# Reshaping a nanobody against the peptidase ImmA

The target was ImmA, a zinc-dependent M78-family peptidase from Paenibacillus, possibly represented by just one domain. Its largely helical binding site combined hydrophobic patches with charged side chains.

Target sequence: MQTIVDKLIRKYRTFCPFQIAKGLGIKIIFEDLGESTKGIFYTKFRQKYIVINNQLSHEWQRLICAHELGHNILHAGTNRFFIDDHTFLISGKYERQANIFAVMLLTSIGTIEQGESISSYFSRIEVPKEMVIYYKGAFN

Starting nanobody: EVQLVESGGGVVQPGGSLRLSCVASRIDFSRNGMAWYRQTPGNQRDWLATILSRGGTFYADSVKGRFTVSRDNAKNTVYLQMNSLRPEDTALYYCRDDYFDYWGQGTLVTVSS

Backbone model:
Amino acid sequence: MQTIVDKLIRKYRTFCPFQIAKGLGIKIIFEDLGESTKGIFYTKFRQKYIVINNQLSHEWQRLICAHELGHNILHAGTNRFFIDDHTFLISGKYERQANIFAVMLLTSIGTIEQGESISSYFSRIEVPKEMVIYYKGAFN
Amino acid sequence: EVQLVESGGGVVQPGGSLRLSCVASRIDFSRNGMAWYRQTPGNQRDWLATILSRGGTFYADSVKGRFTVSRDNAKNTVYLQMNSLRPEDTALYYCRDDYFDYWGQGTLVTVSS
């Protein structure tokens, strides 16, 4: 999984998930998805879309974009994904893989510093602290 | 319409310094990550530096220690302080926020003796 992330960063020459998604030909749309849905990934007429809830913070919008990239890369046979508040952290294998992918991508721009907790690092790199359980150094 | 405008480029001798500016209009970028890129003719844009909304900074190895990214949210402005410039730093320099889908004209930096 880390090899796939590293190849994407090298190919598109950026750590930004929005820019990587655009490089892959994915259209990113920001819409009001209500209070429970964070994002939607789908394919229609061979065009891939990521719809991100415009009510989310920048920190969460980055994470949702990286998560949906994970589905695009790892789960290419599936045409549609929904992310809501309940299923995001209590999810099956596919959602866990997408979360691990997202955390790997978003943490690739930097490194944890000596004496810094994973929680402090996530705050500094602006990854939601709920995601620390998907970090490779978290002993899961 | 949201626009990001780069400025501060010019001609400088090796070892010199320049300060680039990127000013945003019609957007409060205080909550956005901002990044600097550069491009030479015939090549893709290379990532140089990122400053996140709460001030965390990250740099490409090629510029670490020489370039410093900073932001002034009151002015909707991001800066790139470039020190110890080398001829290989000659490029068009671009800024971008995470959401913006547009590349502007950039600002040209030429490092030559």

All structures and binding effects here were computed, and none was measured experimentally. Numbering is sequential along each chain, not by an antibody scheme. Replacements always refer to the nanobody, and each trial was compared with the parent sequence, the best design up to that point.

## Trial 1: D98L + Y99R

D98L + Y99R, in CDR3, was predicted to be severely damaging. Asp98 had hydrogen-bonded to target Gln19 and His58, while Tyr99 lay against target Phe18, Phe30 and His58. The variant could not be placed reliably, so neither replacement could be singled out.

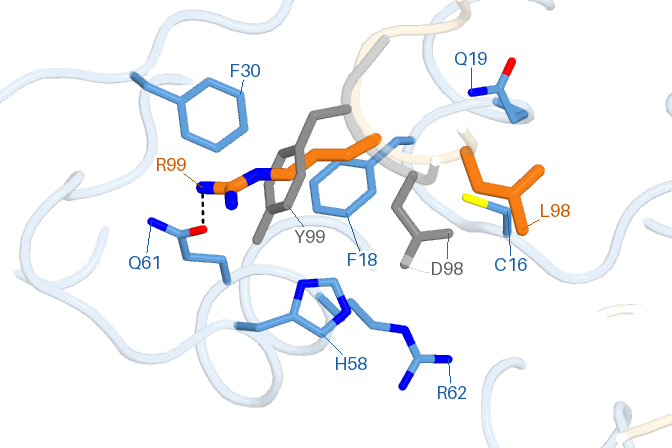
D98L and Y99R near target Phe18, Gln19 and His58, with old side chains gray, new ones orange and target residues blue. These views use one predicted model apiece and draw its polar contacts as dashes; a bond that most other predictions lack is treated as absent in the text.

## Trial 2: G56Y + D101T

With G56Y + D101T, predicted affinity decreased. Tyr56 in CDR2 gained contact with target Arg124, but Thr101 in CDR3 only grazed target Lys22, where Asp101 had rested. Removing a negative charge beside lysine may have contributed.

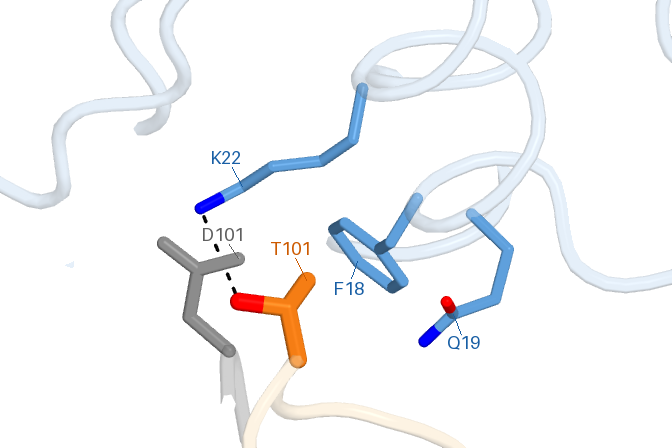
D101T beside target Phe18, Gln19 and Lys22.

## Trial 3: G33N + F100L

G33N + F100L improved the modelled interface. Asn33 in CDR1 hydrogen-bonded to target His58 through its side chain, where glycine had used its backbone. Leu100 in CDR3 formed a backbone hydrogen bond to target Lys22, which phenylalanine had only brushed. Either could have helped, and both were carried forward.

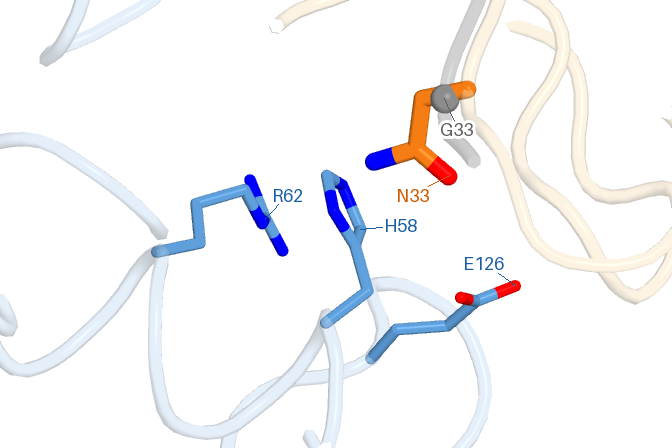
G33N with target His58, Arg62 and Glu126.

## Trial 4: G55P

G55P was predicted to diminish binding sharply. Gly55 had hardly contacted target Glu126, and no dependable binding arrangement emerged with proline. Its rigid ring probably disrupted a CDR2 turn that relied on glycine's flexibility.

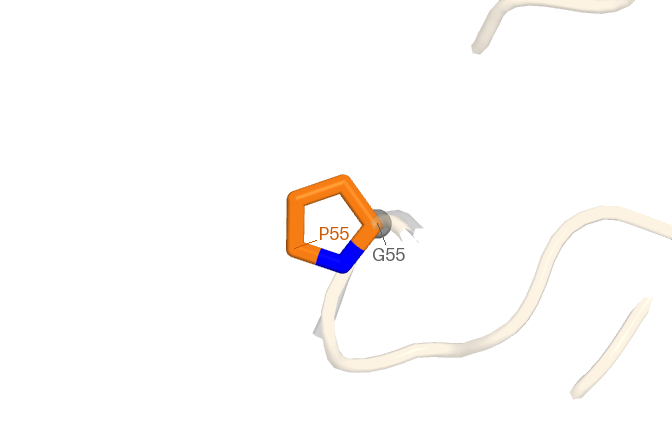
G55P, with no target residue close enough to draw.

## Trial 5: N33G + G56S + Y99D

The modelled interaction got weaker with N33G + G56S + Y99D. Ser56 gained a hydrogen bond to the backbone of target Arg124, but Gly33 lost the bond to target His58. Asp99 made some new contacts while giving up tyrosine's hold on target Phe30 and Gln61. The losses apparently outweighed the gains.

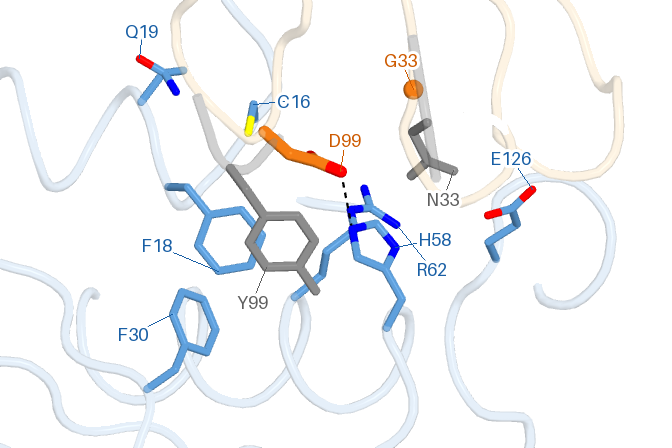
N33G and Y99D with target Phe18, Phe30 and His58.

## Trial 6: G56E + D98P + L100A

Predicted affinity decreased steeply with G56E + D98P + L100A, and the nanobody's position became uncertain. Asp98 had nestled against target Cys16, Phe18 and His58. Proline might have distorted CDR3, although the other replacements could also have been responsible.

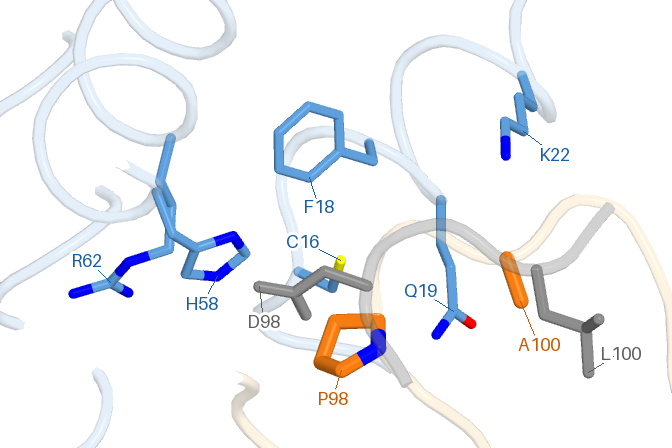
D98P and L100A, laid onto the parent's pose, near target Phe18, Lys22 and His58.

## Trial 7: L52F

L52F, in CDR2, was predicted to boost binding. Leucine had contacted target Ile125 and Glu126; phenylalanine kept both and also reached target Arg62 and Ile109. Nanobody Phe58 gained contacts with target Tyr121 and Arg124. The larger ring probably filled this partly hydrophobic patch more completely, and it joined the parent sequence.

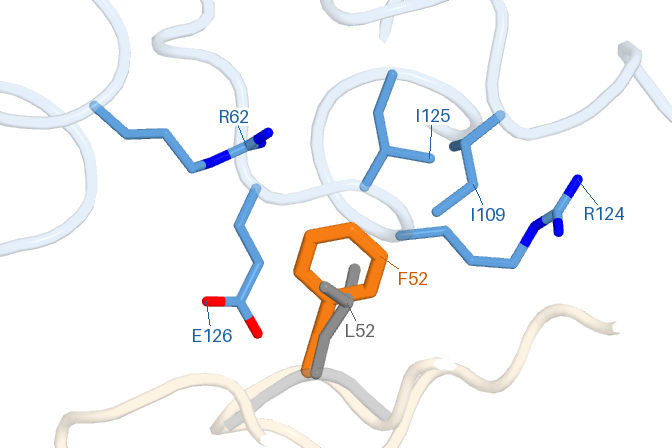
L52F among target Arg62, Ile109, Ile125 and Glu126.

## Trial 8: T50F + F52V + Y99D

The modelled interface deteriorated badly with T50F + F52V + Y99D, which gave no trustworthy complex. Thr50 and Phe52 had shared target Ile109, and Tyr99 had covered target Phe30. Crowding at position 50 or lost aromatic contacts were possible causes.

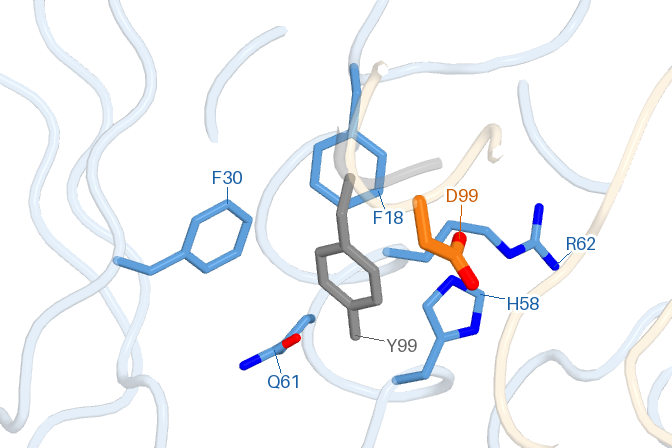
Y99D, laid onto the parent's pose, near target Phe18, Phe30 and His58.

## Trial 9: L100N

L100N was predicted to be tolerated, with essentially no change. Leu100 now only skimmed target Lys22, and asparagine made no lasting contact, suggesting that this side chain mattered little. Leucine stayed.

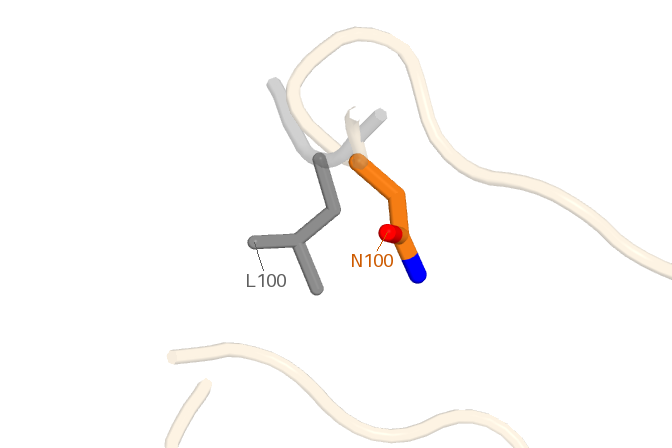
L100N, with no target residue within drawing range.

## Trial 10: R31K + G56S + Y99R

R31K + G56S + Y99R was predicted to be advantageous. Lys31 in CDR1 made a backbone hydrogen bond to target His58, which Arg31 had only grazed in the parent. Ser56 again bonded to the backbone of target Arg124. Arg99 kept tyrosine's contacts with target Phe30, His58 and Gln61, adding packing against Phe18 and a hydrogen bond to His58. Nanobody Asp98 lost its hold on that histidine.

Arginine can lie against aromatic rings while donating hydrogen bonds, which may have suited this patch. All three replacements were kept, though credit could not be divided. The result suggested that trial 1 had suffered from D98L or from that particular pairing.

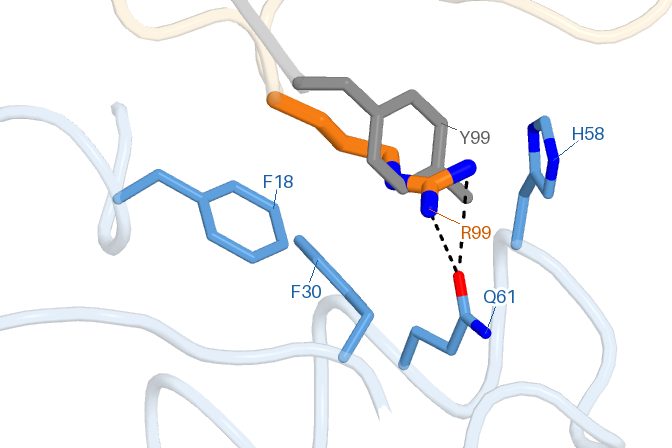
Y99R against target Phe18, Phe30, His58 and Gln61.

## Trial 11: R96N

R96N left predicted affinity about the same. Arg96 in CDR3 had leaned on target Gln19, close to the like charge of target Lys22. Asparagine removed that apparent repulsion and hydrogen-bonded to Gln19, so the contacts did not explain the lack of gain. Arginine was retained.

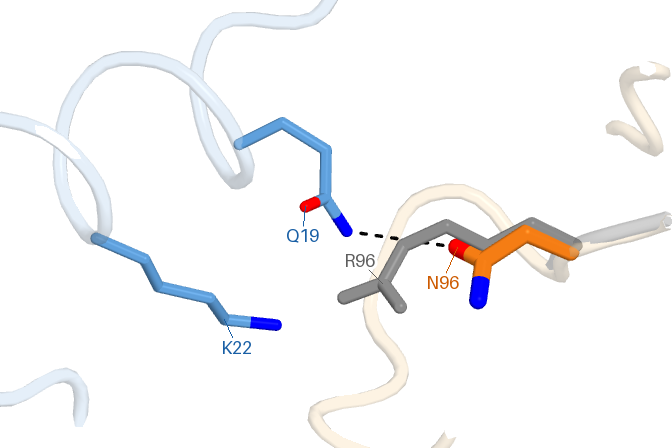
R96N beside target Gln19 and Lys22.

## Trial 12: N33R + S53Y + D98W

The modelled interaction got much weaker with N33R + S53Y + D98W. Arg33 formed a salt bridge with target Glu126 but approached the positive target Arg62. Tyr53 lost serine's side-chain hydrogen bond to Glu126, and nanobody Arg54 lost its salt bridge there. Trp98 gained packing against target Phe18 and His58, apparently too little to offset the disturbed polar network.

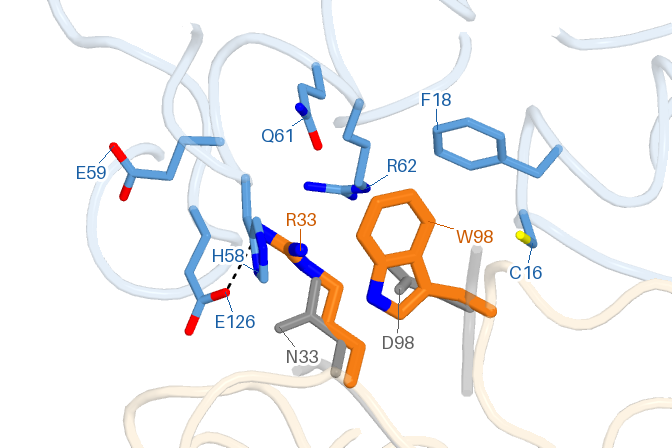
N33R and D98W with target Phe18, His58, Arg62 and Glu126.

## Trial 13: F52I + S53T + S56Y

F52I + S53T + S56Y was predicted to be highly damaging, and no credible placement was found. The replacements removed the ring beside target Ile109 and Ile125 and altered the serines bonded to target Glu126 and Arg124. Any of these might have unsettled CDR2.

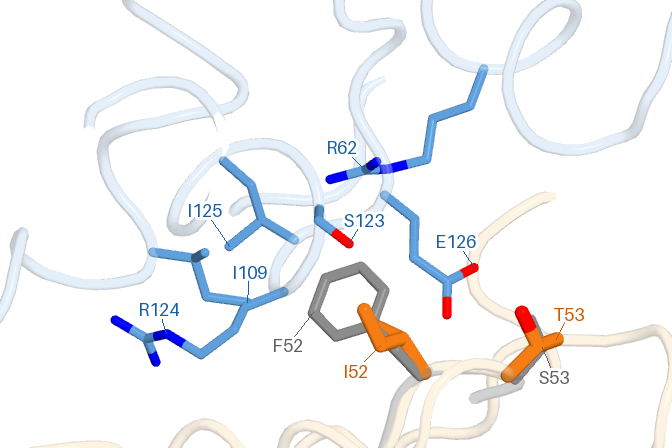
F52I and S53T, laid onto the parent's pose, near target Ile109, Ile125 and Glu126.

## Trial 14: N32Q + R54N + R96G

N32Q + R54N + R96G was predicted to diminish binding. Gln32 in CDR1 lost asparagine's hydrogen bond to target His58, and Gly96 left target Gln19. Asn54 preserved hydrogen bonds to target Ser123 and Glu126 but lacked arginine's salt bridges to target Glu59 and Glu126, a plausible part of the cost.

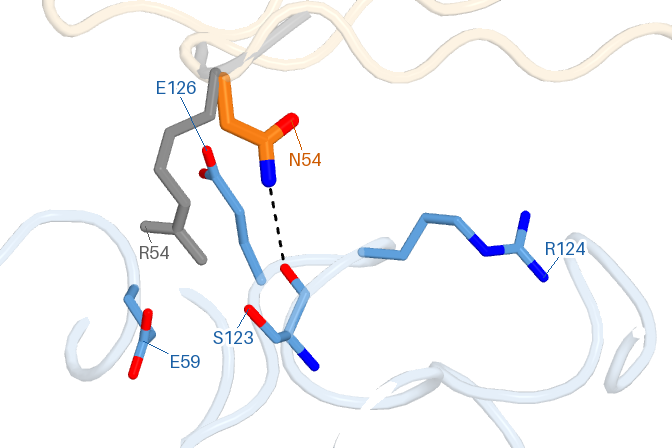
R54N with target Glu59, Ser123 and Glu126.

## Trial 15: S53N + R54Y + F58L

Predicted affinity decreased greatly with S53N + R54Y + F58L, all in CDR2. Asn53 kept only a backbone bond to target Glu126, and Tyr54 lost both salt bridges. Leu58 reached target Phe15 and held Ile109 but gave up Gly110, Arg124 and Ile125. Polar and hydrophobic losses probably added together.

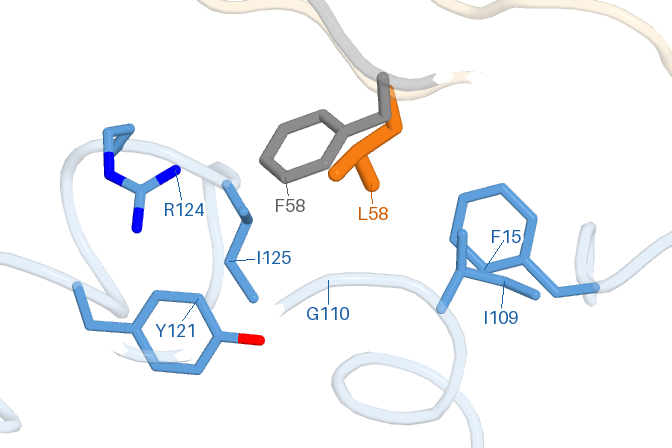
F58L among target Phe15, Ile109, Arg124 and Ile125.

## Trial 16: F52T + R54Q + D101L

With F52T + R54Q + D101L, the modelled interface deteriorated severely, leaving the binding geometry unresolved. The variant lacked the Phe52 ring, the Arg54 charge and the carboxylate of Asp101, which had paired with target Lys22. Their separate costs were unknown.

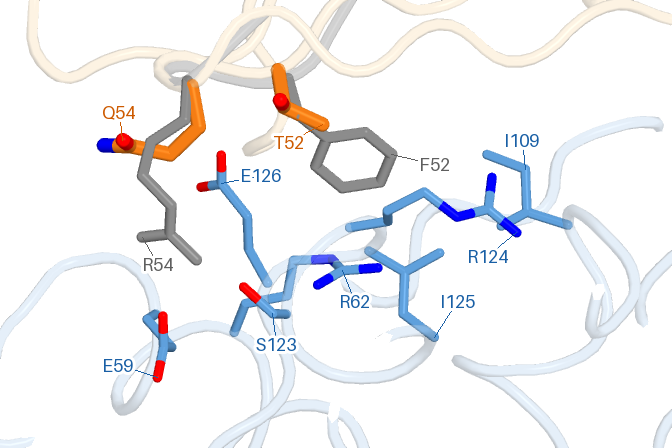
F52T and R54Q, laid onto the parent's pose, near target Glu59, Ile109 and Glu126.

## Trial 17: K31L + N33G + R99D

K31L + N33G + R99D made the modelled interaction far weaker. Leu31 lost the backbone bond to target His58, while position 33 made little contact before or after. Asp99 retained only target Phe18, losing Phe30, His58 and Gln61. A short acidic side chain seemed poorly suited to this aromatic patch.

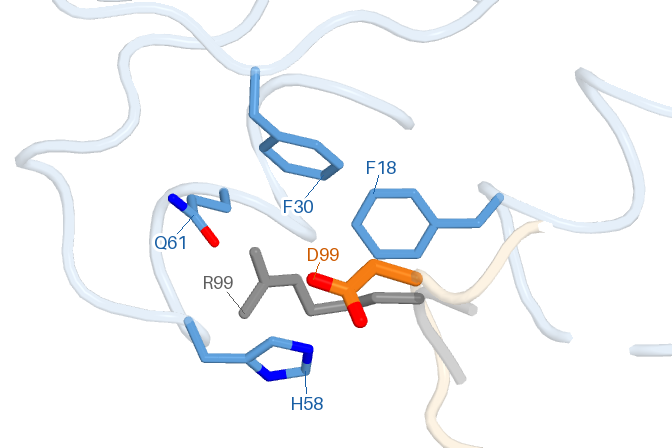
R99D with target Phe18, Phe30, His58 and Gln61.

## The resulting design

The best design overall came from trial 10 and carried R31K + G33N + L52F + G56S + Y99R + F100L. Its interface was modelled with confidence, and its predicted binding was far better than that of the starting nanobody.

Final sequence: EVQLVESGGGVVQPGGSLRLSCVASRIDFSKNNMAWYRQTPGNQRDWLATIFSRGSTFYADSVKGRFTVSRDNAKNTVYLQMNSLRPEDTALYYCRDDRLDYWGQGTLVTVSS

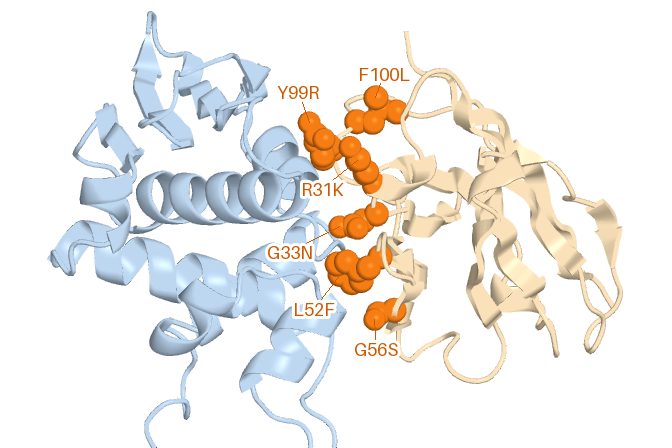
The final complex, with the target pale blue, the nanobody pale orange and side chains differing from the start as orange spheres.

## What this target wants from a binder

The predictions favored aromatic rings at nanobody positions 52 and 58, covering target Ile109 and Ile125; L52F was the only gain traced to a single replacement. Nearby, they favored small hydroxyl groups at 53 and 56 to bond with target Glu126 and Arg124, and arginine at 54 to bridge target Glu59 and Glu126.

In CDR3, the favored pattern was a long, hydrogen-bonding side chain at 99, such as arginine, against target Phe18, Phe30 and His58, with aspartate at 101 facing target Lys22. Nanobody Lys31 and Asn32 also bonded to target His58. The untested framework residues Tyr37, Gln44, Asp46 and Trp47 held the target stretch from Lys11 to Phe15. Positions 96 and 100 each accepted asparagine without benefit.

The predictions argued most directly against proline at 55. They also disfavored smaller side chains at 52, loss of charge at 54 or 101, aspartate at 99, and replacing Ser53 or Asp98, although those changes were only tried in combinations.